Side-chain changes in a minibinder against a bacterial MmcQ/YjbR family protein

The site on this bacterial MmcQ/YjbR family DNA-binding protein poses a mixed chemical problem. Aromatic rings lie among positively charged side chains and exposed loop backbone, so a binder has to cover nonpolar surface without leaving polar groups buried and unpaired.

Target sequence: MNIETVREYCLSLPLVTEDTAFGPDYILFRVYNKIFACLDLTRPDRVALKCDPDRAIALRDTYAGIDGAWHWNKRYWNDVVFDADVSDDVILQLINHSLDEVLKKLPKKTQAEYAQLR

Starting 69-residue minibinder: SLSPEEEARIVLRNARQAVEMVKDQGDEDLGTELARRFIRQLEEARAAGLADQAEIDRVIARLEEILAQ

Predicted starting complex, target first:
């Protein structure tokens, strides 16, 4: 995985958009206008992903390539390093986990709508 | 390339959008280091007399409130 493949995967998900609302160094991925992933172009070896806070701690204990996010709230966000001990399949699973963490906080009707697009 | 004034206006717009994210999504997302980066950029623009000075002051104050949580 790298910056380009992560970007392509995020944009392949239903209703996902990208923007640079926090400046040119940051690519933000949103669903229903809520941010679930960020690529920091000055640290291009990783992606920041939202995560269940208990799972975030367990992932950091399991993987050398997973640490608390530098720019985001470390309780709810991890940095996942490419080309370390985290496989591409796990990175894709964690992108989907981040999307689900955002979706689960939306109204039930919105969650049902999104499920039909998957 | 962009002038210093145009760059400062973009910095101010970007920082405002981060503050609006906290209002809309709560405080789960914005981290301390990103908030401090915005404050530093805004302080540089303020010191240079660039962009809307009153708006810079308001956005810095909101970012500092977020950091104090």
């Amino acid at each position: 995985m790298n910056i380009e493949t992560v970007r392509e995967y995020c944009l392949s998900l239903p209703l996902v958009t990208e923007d640079t609302a926090f400046g040119p160094d940051y690519i933000l991925f949103r669903v229903y206008n809520k941010i679930f992933a960020c690529l920091d172009l000055t640290r291009p070896d990783r992606v920041a992903l939202k995560c269940d806070p208990d799972r975030a701690i367990a992932l950091r204990d399991t993987y050398a390539g997973i640490d608390g996010a530098w720019h985001w709230n470390k309780r709810y966000w991890n940095d996942v390093v490419f080309d370390a001990d985290v496989s591409d399949d796990v990175i894709l699973q964690l992108i989907n986990h981040s999307l689900d963490e955002v979706l689960k906080k939306l109204p039930k009707k919105t969650q049902a709508e999104y499920a039909q697009l998957r | 390339s962009l002038s210093p004034e145009e760059e400062a206006r973009i910095v101010l717009r970007n920082a405002r959008q981060a503050v609006e994210m906290v209002k809309d999504q709560g405080d789960e997302d914005l981290g301390t280091e990103l908030a401090r980066r915005f404050i530093r950029q805004l302080e540089e623009a303020r010191a240079a007399g660039l962009a809307d000075q009153a708006e810079i002051d308001r956005v810095i104050a909101r970012l500092e409130e977020i950091l104090a949580q």

The binder meets the site with its first two helices and the loop between them. Each variant is made from the best design so far, called the template, and compared with it. All structures and effects described here are computed rather than measured experimentally.

The first variant changes leucine 30 to proline in the binder's loop, where the leucine only grazes target His71 and Asn73. It ranks worse and is not kept. The model cannot place this variant with confidence, so its contacts offer no explanation.

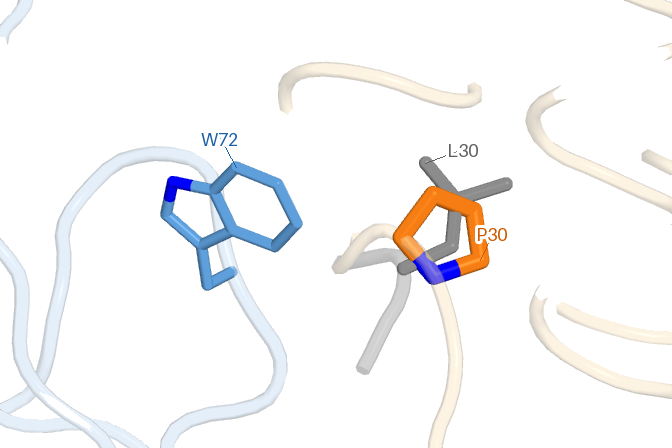
Leucine 30 to proline near target Trp72, with the old side chain gray, the new one orange and the target residue blue. Here and below, any dashes link polar atoms that lie close in one sampled model; the description keeps to bonds found in a majority of the models.

In helix 1, methionine 21 to tyrosine replaces a side chain resting on target Phe22 and Trp72. Predicted binding is much stronger, and this variant becomes the template. Tyr21 lies against target Phe22 and Ile35 and hydrogen bonds to the latter's backbone. The gain probably comes from a ring that covers nonpolar surface while also offering a polar anchor.

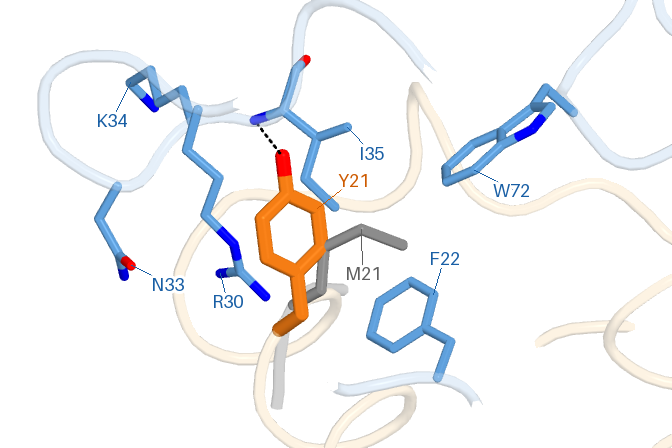
Methionine 21 to tyrosine, with target Phe22, Ile35 and Trp72.

Asparagine 14 to tyrosine alters a helix 1 residue that hydrogen bonds to the backbone of target Ala21 and touches Phe22 and Gly23. The mutation is predicted to be beneficial and is carried forward. Tyr14 gives up the hydrogen bond but covers the target loop from Ala21 through Pro24, which suggests that broad packing is worth more here.

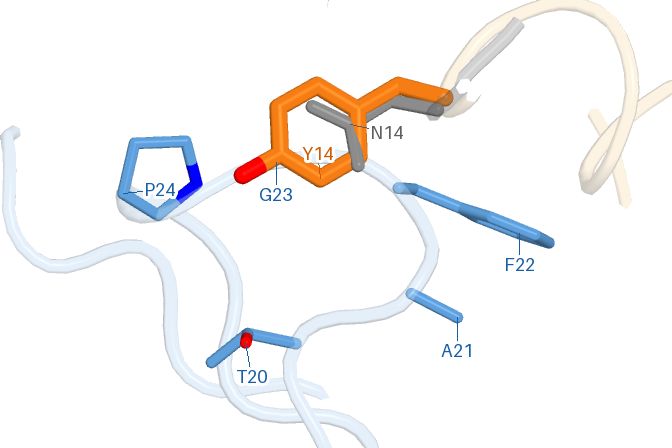
Asparagine 14 to tyrosine beside target residues Thr20 through Pro24.

The binder loop mutation aspartate 27 to glutamine affects a residue with a backbone hydrogen bond to target Asn73. Predicted binding is weaker, so the aspartate stays. Gln27 makes no lasting contact, and the bond to Asn73 passes to binder Glu28. Binder Gln25 also loses a hydrogen bond to target Lys34, so the cost may lie in a rearranged loop.

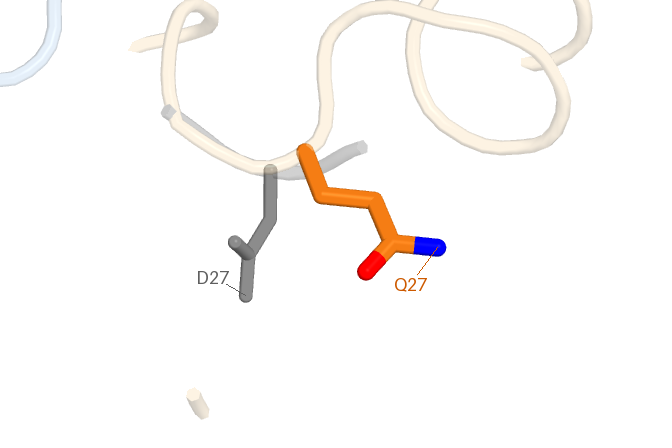
Aspartate 27 to glutamine, with no target residue close enough to draw.

Alanine 35 to isoleucine enlarges a residue in the binder's helix 2 that has no stable contact with the target. The variant ranks better and becomes the template. The isoleucine makes no such contact either, but binder Leu30 now reaches target Phe22 and binder Gln25 rests on target Lys34. Binder Glu28 takes over the bond to target Asn73, while binder Arg37 loses its salt bridge to target Asp25. The benefit is presumably indirect, perhaps through packing within the binder.

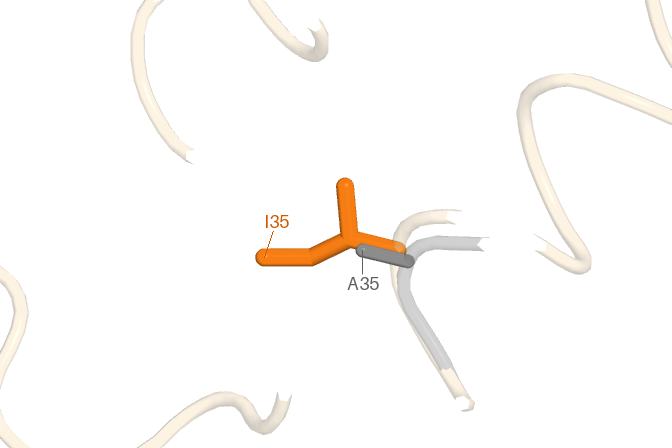
Alanine 35 to isoleucine in the binder, with no target residue near enough to show.

Aspartate 27 to glutamine is tried again on this template, in which the aspartate only brushes target Asn73. The mutation is predicted to be neutral and is not adopted. Gln27 forms a backbone hydrogen bond to Asn73. The aspartate may now be easier to replace because it no longer holds that bond itself.

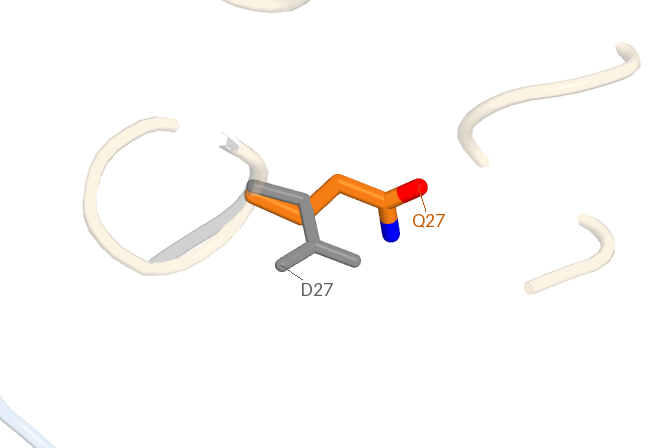
Aspartate 27 to glutamine, with no target residue within drawing range.

Leucine 30 to proline also returns, with the leucine now lying against target Phe22. This variant ranks far worse and is discarded. Pro30 makes only glancing contact with target Phe22 and His71 through Asn73. Lost packing and proline's restricted backbone are both plausible causes.

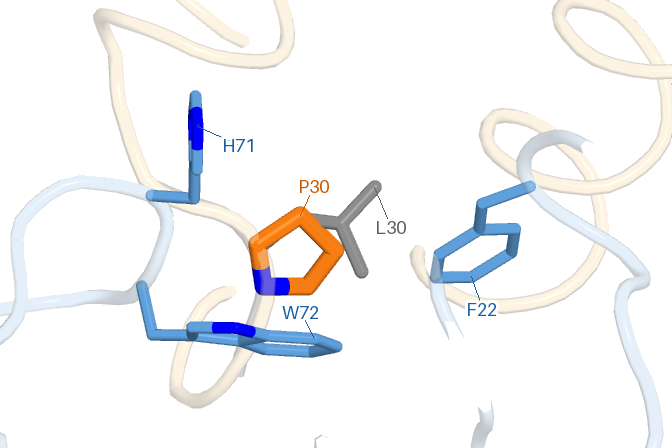
Leucine 30 to proline, with target Phe22, His71 and Trp72.

Tyrosine 21 to aspartate puts a short acid in place of the binder ring that contacts target Phe22 and Ile35. Predicted binding is much weaker, and the tyrosine remains. Asp21 still touches Phe22 and forms a salt bridge with target Arg30, but loses both the packing and the hydrogen bond at target Ile35. The charge pair apparently cannot repay those losses.

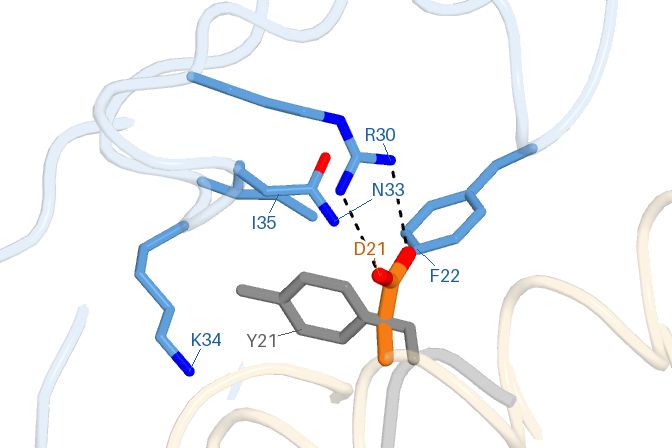
Tyrosine 21 to aspartate among target Phe22, Arg30 and Ile35.

In helix 2, arginine 37 to lysine exchanges the basic residue that hydrogen bonds to target Tyr26. The change is predicted to be harmless but brings no gain, and the template keeps arginine. Lys37 makes the same bond, so either long donor seems to serve.

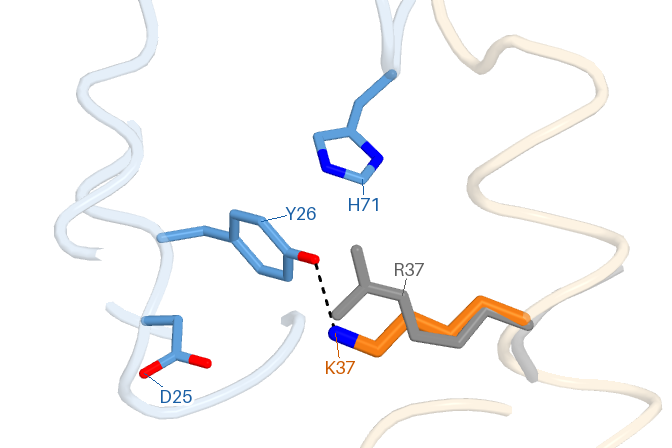
Arginine 37 to lysine, with target Asp25, Tyr26 and His71.

Glutamate 28 to tyrosine replaces a binder loop residue that forms salt bridges with target Lys50 and Lys105, leans on Tyr76 and has a backbone hydrogen bond to Asn73. The variant ranks worse and is dropped. Tyr28 retains only the backbone bond. New salt bridges from binder Asp27 to target Lys34 and from binder Glu33 to target Lys74 do not appear to replace those lost.

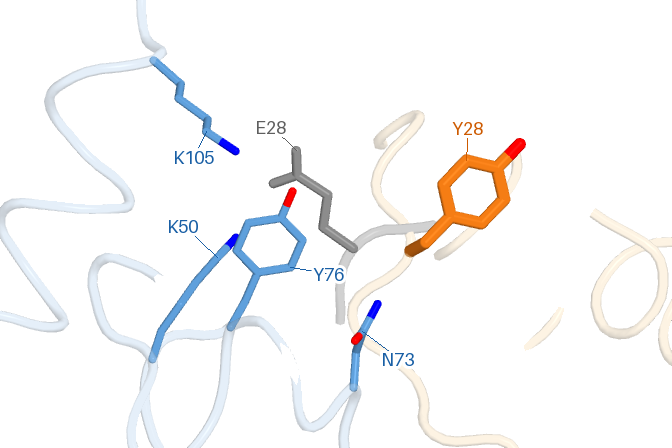
Glutamate 28 to tyrosine, with target Lys50, Asn73, Tyr76 and Lys105.

Leucine 30 to tyrosine brings a ring to the binder loop position that touches target Phe22. It is predicted to be strongly deleterious, and leucine is retained. Tyr30 still meets Phe22 and adds a main-chain hydrogen bond with target Asn73, so the contacts do not explain the result. Together with the proline variants, it hints that the loop is sensitive to residue shape here.

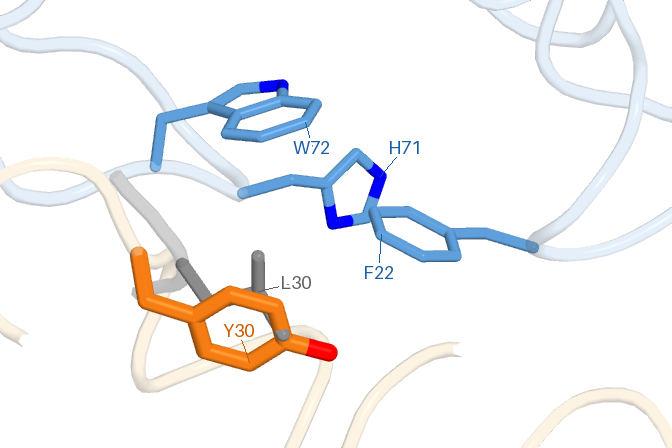
Leucine 30 to tyrosine near target Phe22, His71 and Trp72.

With glutamate 28 to tryptophan, another aromatic takes the place of the acid paired with target Lys50 and Lys105. Predicted binding is far weaker, leaving the template unchanged. Trp28 holds only the backbone bond to target Asn73, and binder Asp27 picks up both lysines. As with tyrosine, the likely lesson is that the charge needs to sit at position 28 itself.

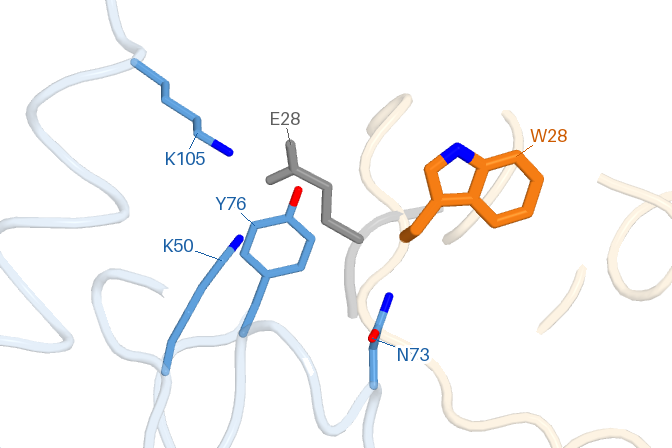
Glutamate 28 to tryptophan beside target Lys50, Asn73, Tyr76 and Lys105.

Lysine 23 to glutamate reverses a charge on helix 1 at a position with no persistent target contact. The variant ranks about the same and is not carried forward. Glu23 also finds no partner, suggesting that extra negative charge does little unless it meets a target side chain.

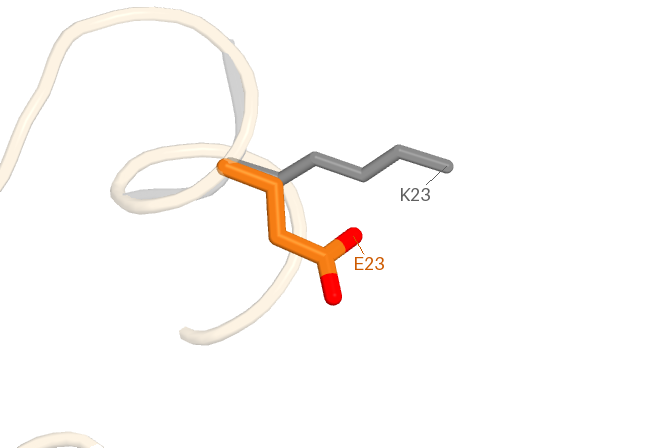
Lysine 23 to glutamate, with no target residue close enough to appear.

Aspartate 29 to glutamate lengthens a binder loop residue by one methylene. The aspartate pairs with target Lys34 and Lys50, sits against Trp72 and Trp77, and hydrogen bonds to Trp77 and, backbone to backbone, to Asn73. The mutation is predicted to be very harmful and is rejected. Glu29 keeps Lys50 and the hydrogen bonds but loses Lys34 and the tryptophan packing, and binder Glu28 loses its salt bridges too. The extra length probably pushes this whole network out of register.

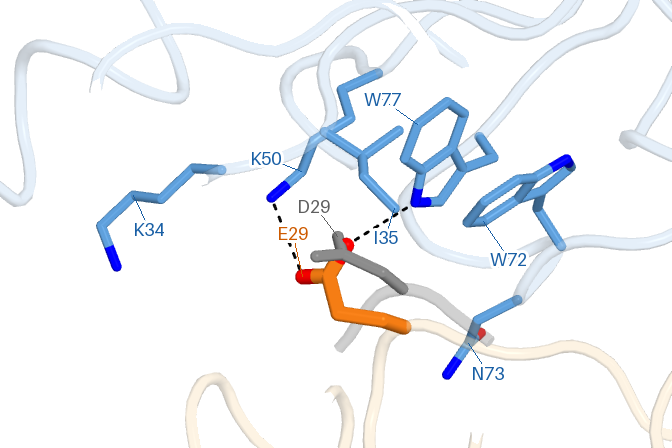
Aspartate 29 to glutamate among target Lys34, Lys50, Trp72, Asn73 and Trp77.

Tyrosine 21 to glutamate places a longer acid where the binder's ring meets target Phe22 and Ile35. The variant ranks far worse, so tyrosine stays. Glu21 touches both residues and pairs with target Arg30, but lacks the hydrogen bond to the backbone of target Ile35. Both acids tried here lose that bond and the ring, and both may pay a price for shedding water.

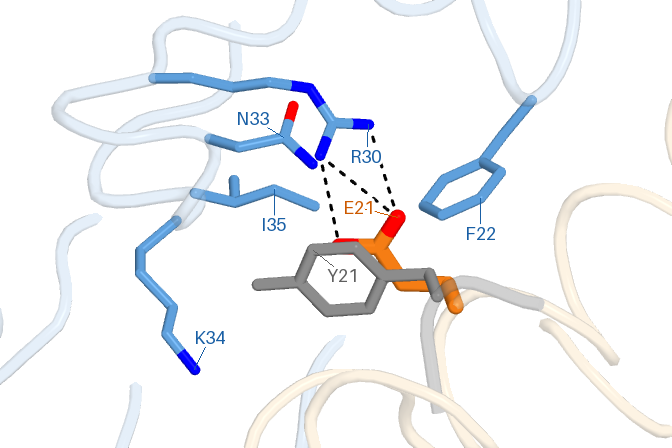
Tyrosine 21 to glutamate, with target Phe22, Arg30 and Ile35.

Leucine 34 to asparagine introduces a polar amide where helix 2 presses against target Tyr26 and His71. Predicted binding is weaker, and the variant is set aside. Asn34 scarcely reaches His71, and binder Arg37 loses its hydrogen bond to Tyr26. These target rings seem to prefer a nonpolar neighbor.

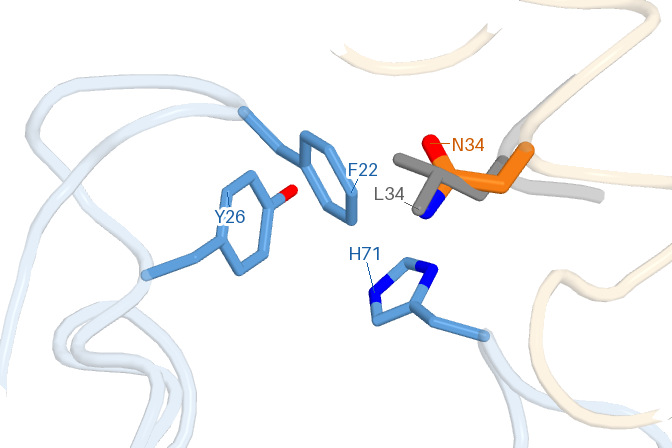
Leucine 34 to asparagine near target Phe22, Tyr26 and His71.

Threonine 32 to aspartate adds an acid at the start of helix 2, where the threonine does not steadily engage the target. The predicted effect is neutral, and the template stands. Asp32 likewise stays free of the target, which probably accounts for the tolerance.

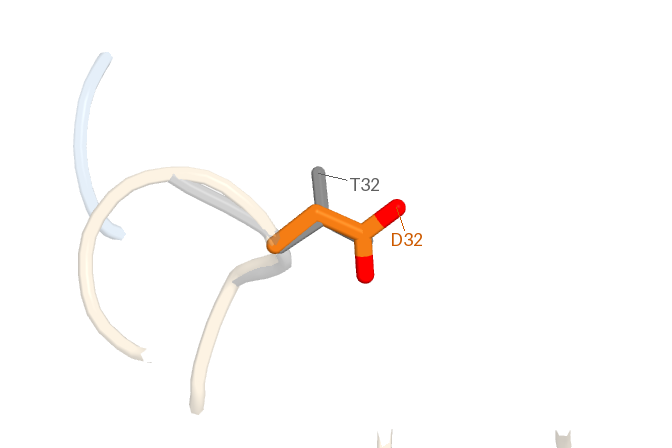
Threonine 32 to aspartate, with no target residue near enough to draw.

Glycine 31 to glutamine adds a side chain where the binder's loop hydrogen bonds, backbone to backbone, with target His71. It ranks far worse and is not retained. Gln31 touches target Phe22 and Trp72, but the His71 bond disappears, and binder Asp29 loses its hold on target Trp72 and Asn73. Glycine likely lets the two backbones approach more closely than glutamine allows.

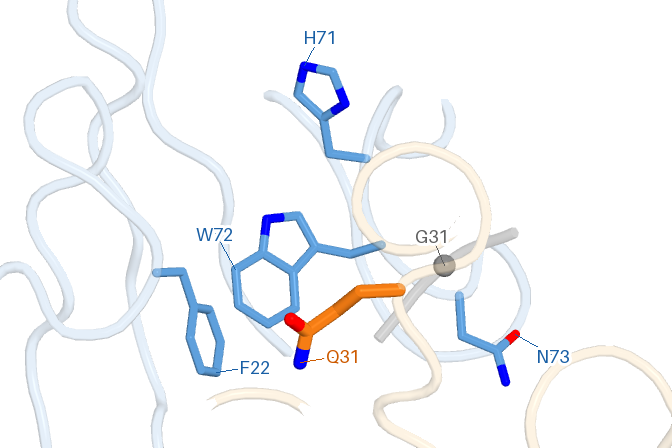
Glycine 31 to glutamine, with target Phe22, His71, Trp72 and Asn73.

Tyrosine 14 to leucine substitutes a smaller, branched side chain for the binder ring spanning target Ala21 through Pro24. The mutation is predicted to be deleterious, and tyrosine is kept. Leu14 reaches only Phe22 and Gly23, and binder Leu34 loses contact with target Tyr26. Like the original asparagine, leucine seems to cover too little of this loop.

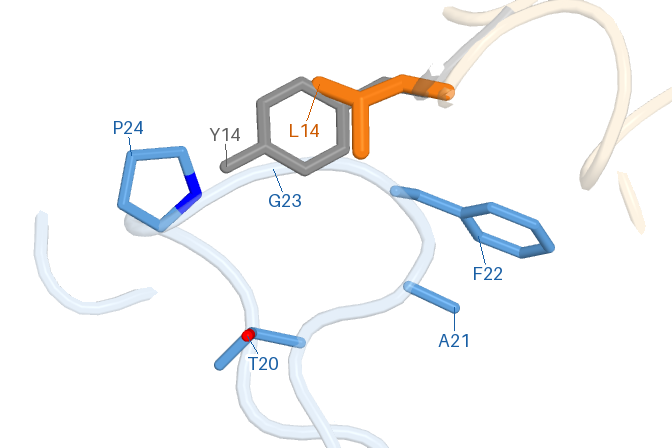
Tyrosine 14 to leucine beside target residues Thr20 through Pro24.

The best design combines methionine 21 to tyrosine, asparagine 14 to tyrosine and alanine 35 to isoleucine. It ranks far better than the starting design, and its interface is modelled with confidence.

Final sequence: SLSPEEEARIVLRYARQAVEYVKDQGDEDLGTELIRRFIRQLEEARAAGLADQAEIDRVIARLEEILAQ

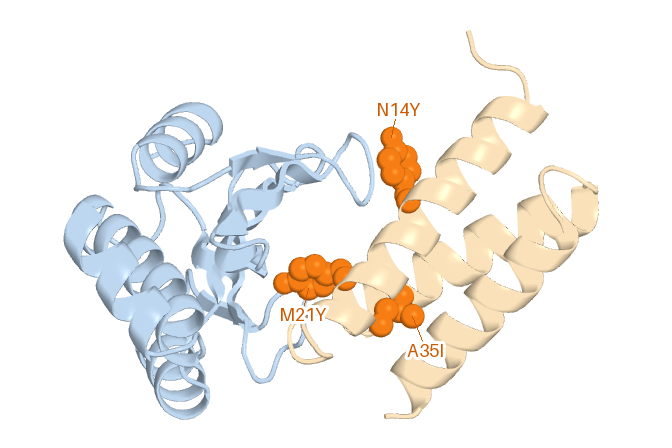
The whole final complex, with the target pale blue, the binder pale orange and the side chains that differ from the start as orange spheres.

For this target, the predictions favor a binder that surrounds target Phe22 with aromatic and nonpolar side chains and presents precisely placed acids to the lysines. On helix 1, they favor tyrosine at position 14 to cover the target loop, and tyrosine at position 21 to combine packing with a hydrogen bond to the target backbone. In the binder's loop, they favor Glu28 facing target Lys50 and Lys105, the short Asp29 beside the target tryptophans, leucine at 30 and glycine at 31. On helix 2, they favor leucine at 34, isoleucine over alanine at 35, and either arginine or lysine at 37.

The predictions argue against acids at binder position 21, aromatics at 28, a longer acid at 29, proline or tyrosine at 30, added bulk at 31 and a small polar residue at 34. Acids at binder positions 23 and 32 make little predicted difference. In these models, a new salt bridge is no reason to give up a side chain that already fits its partners.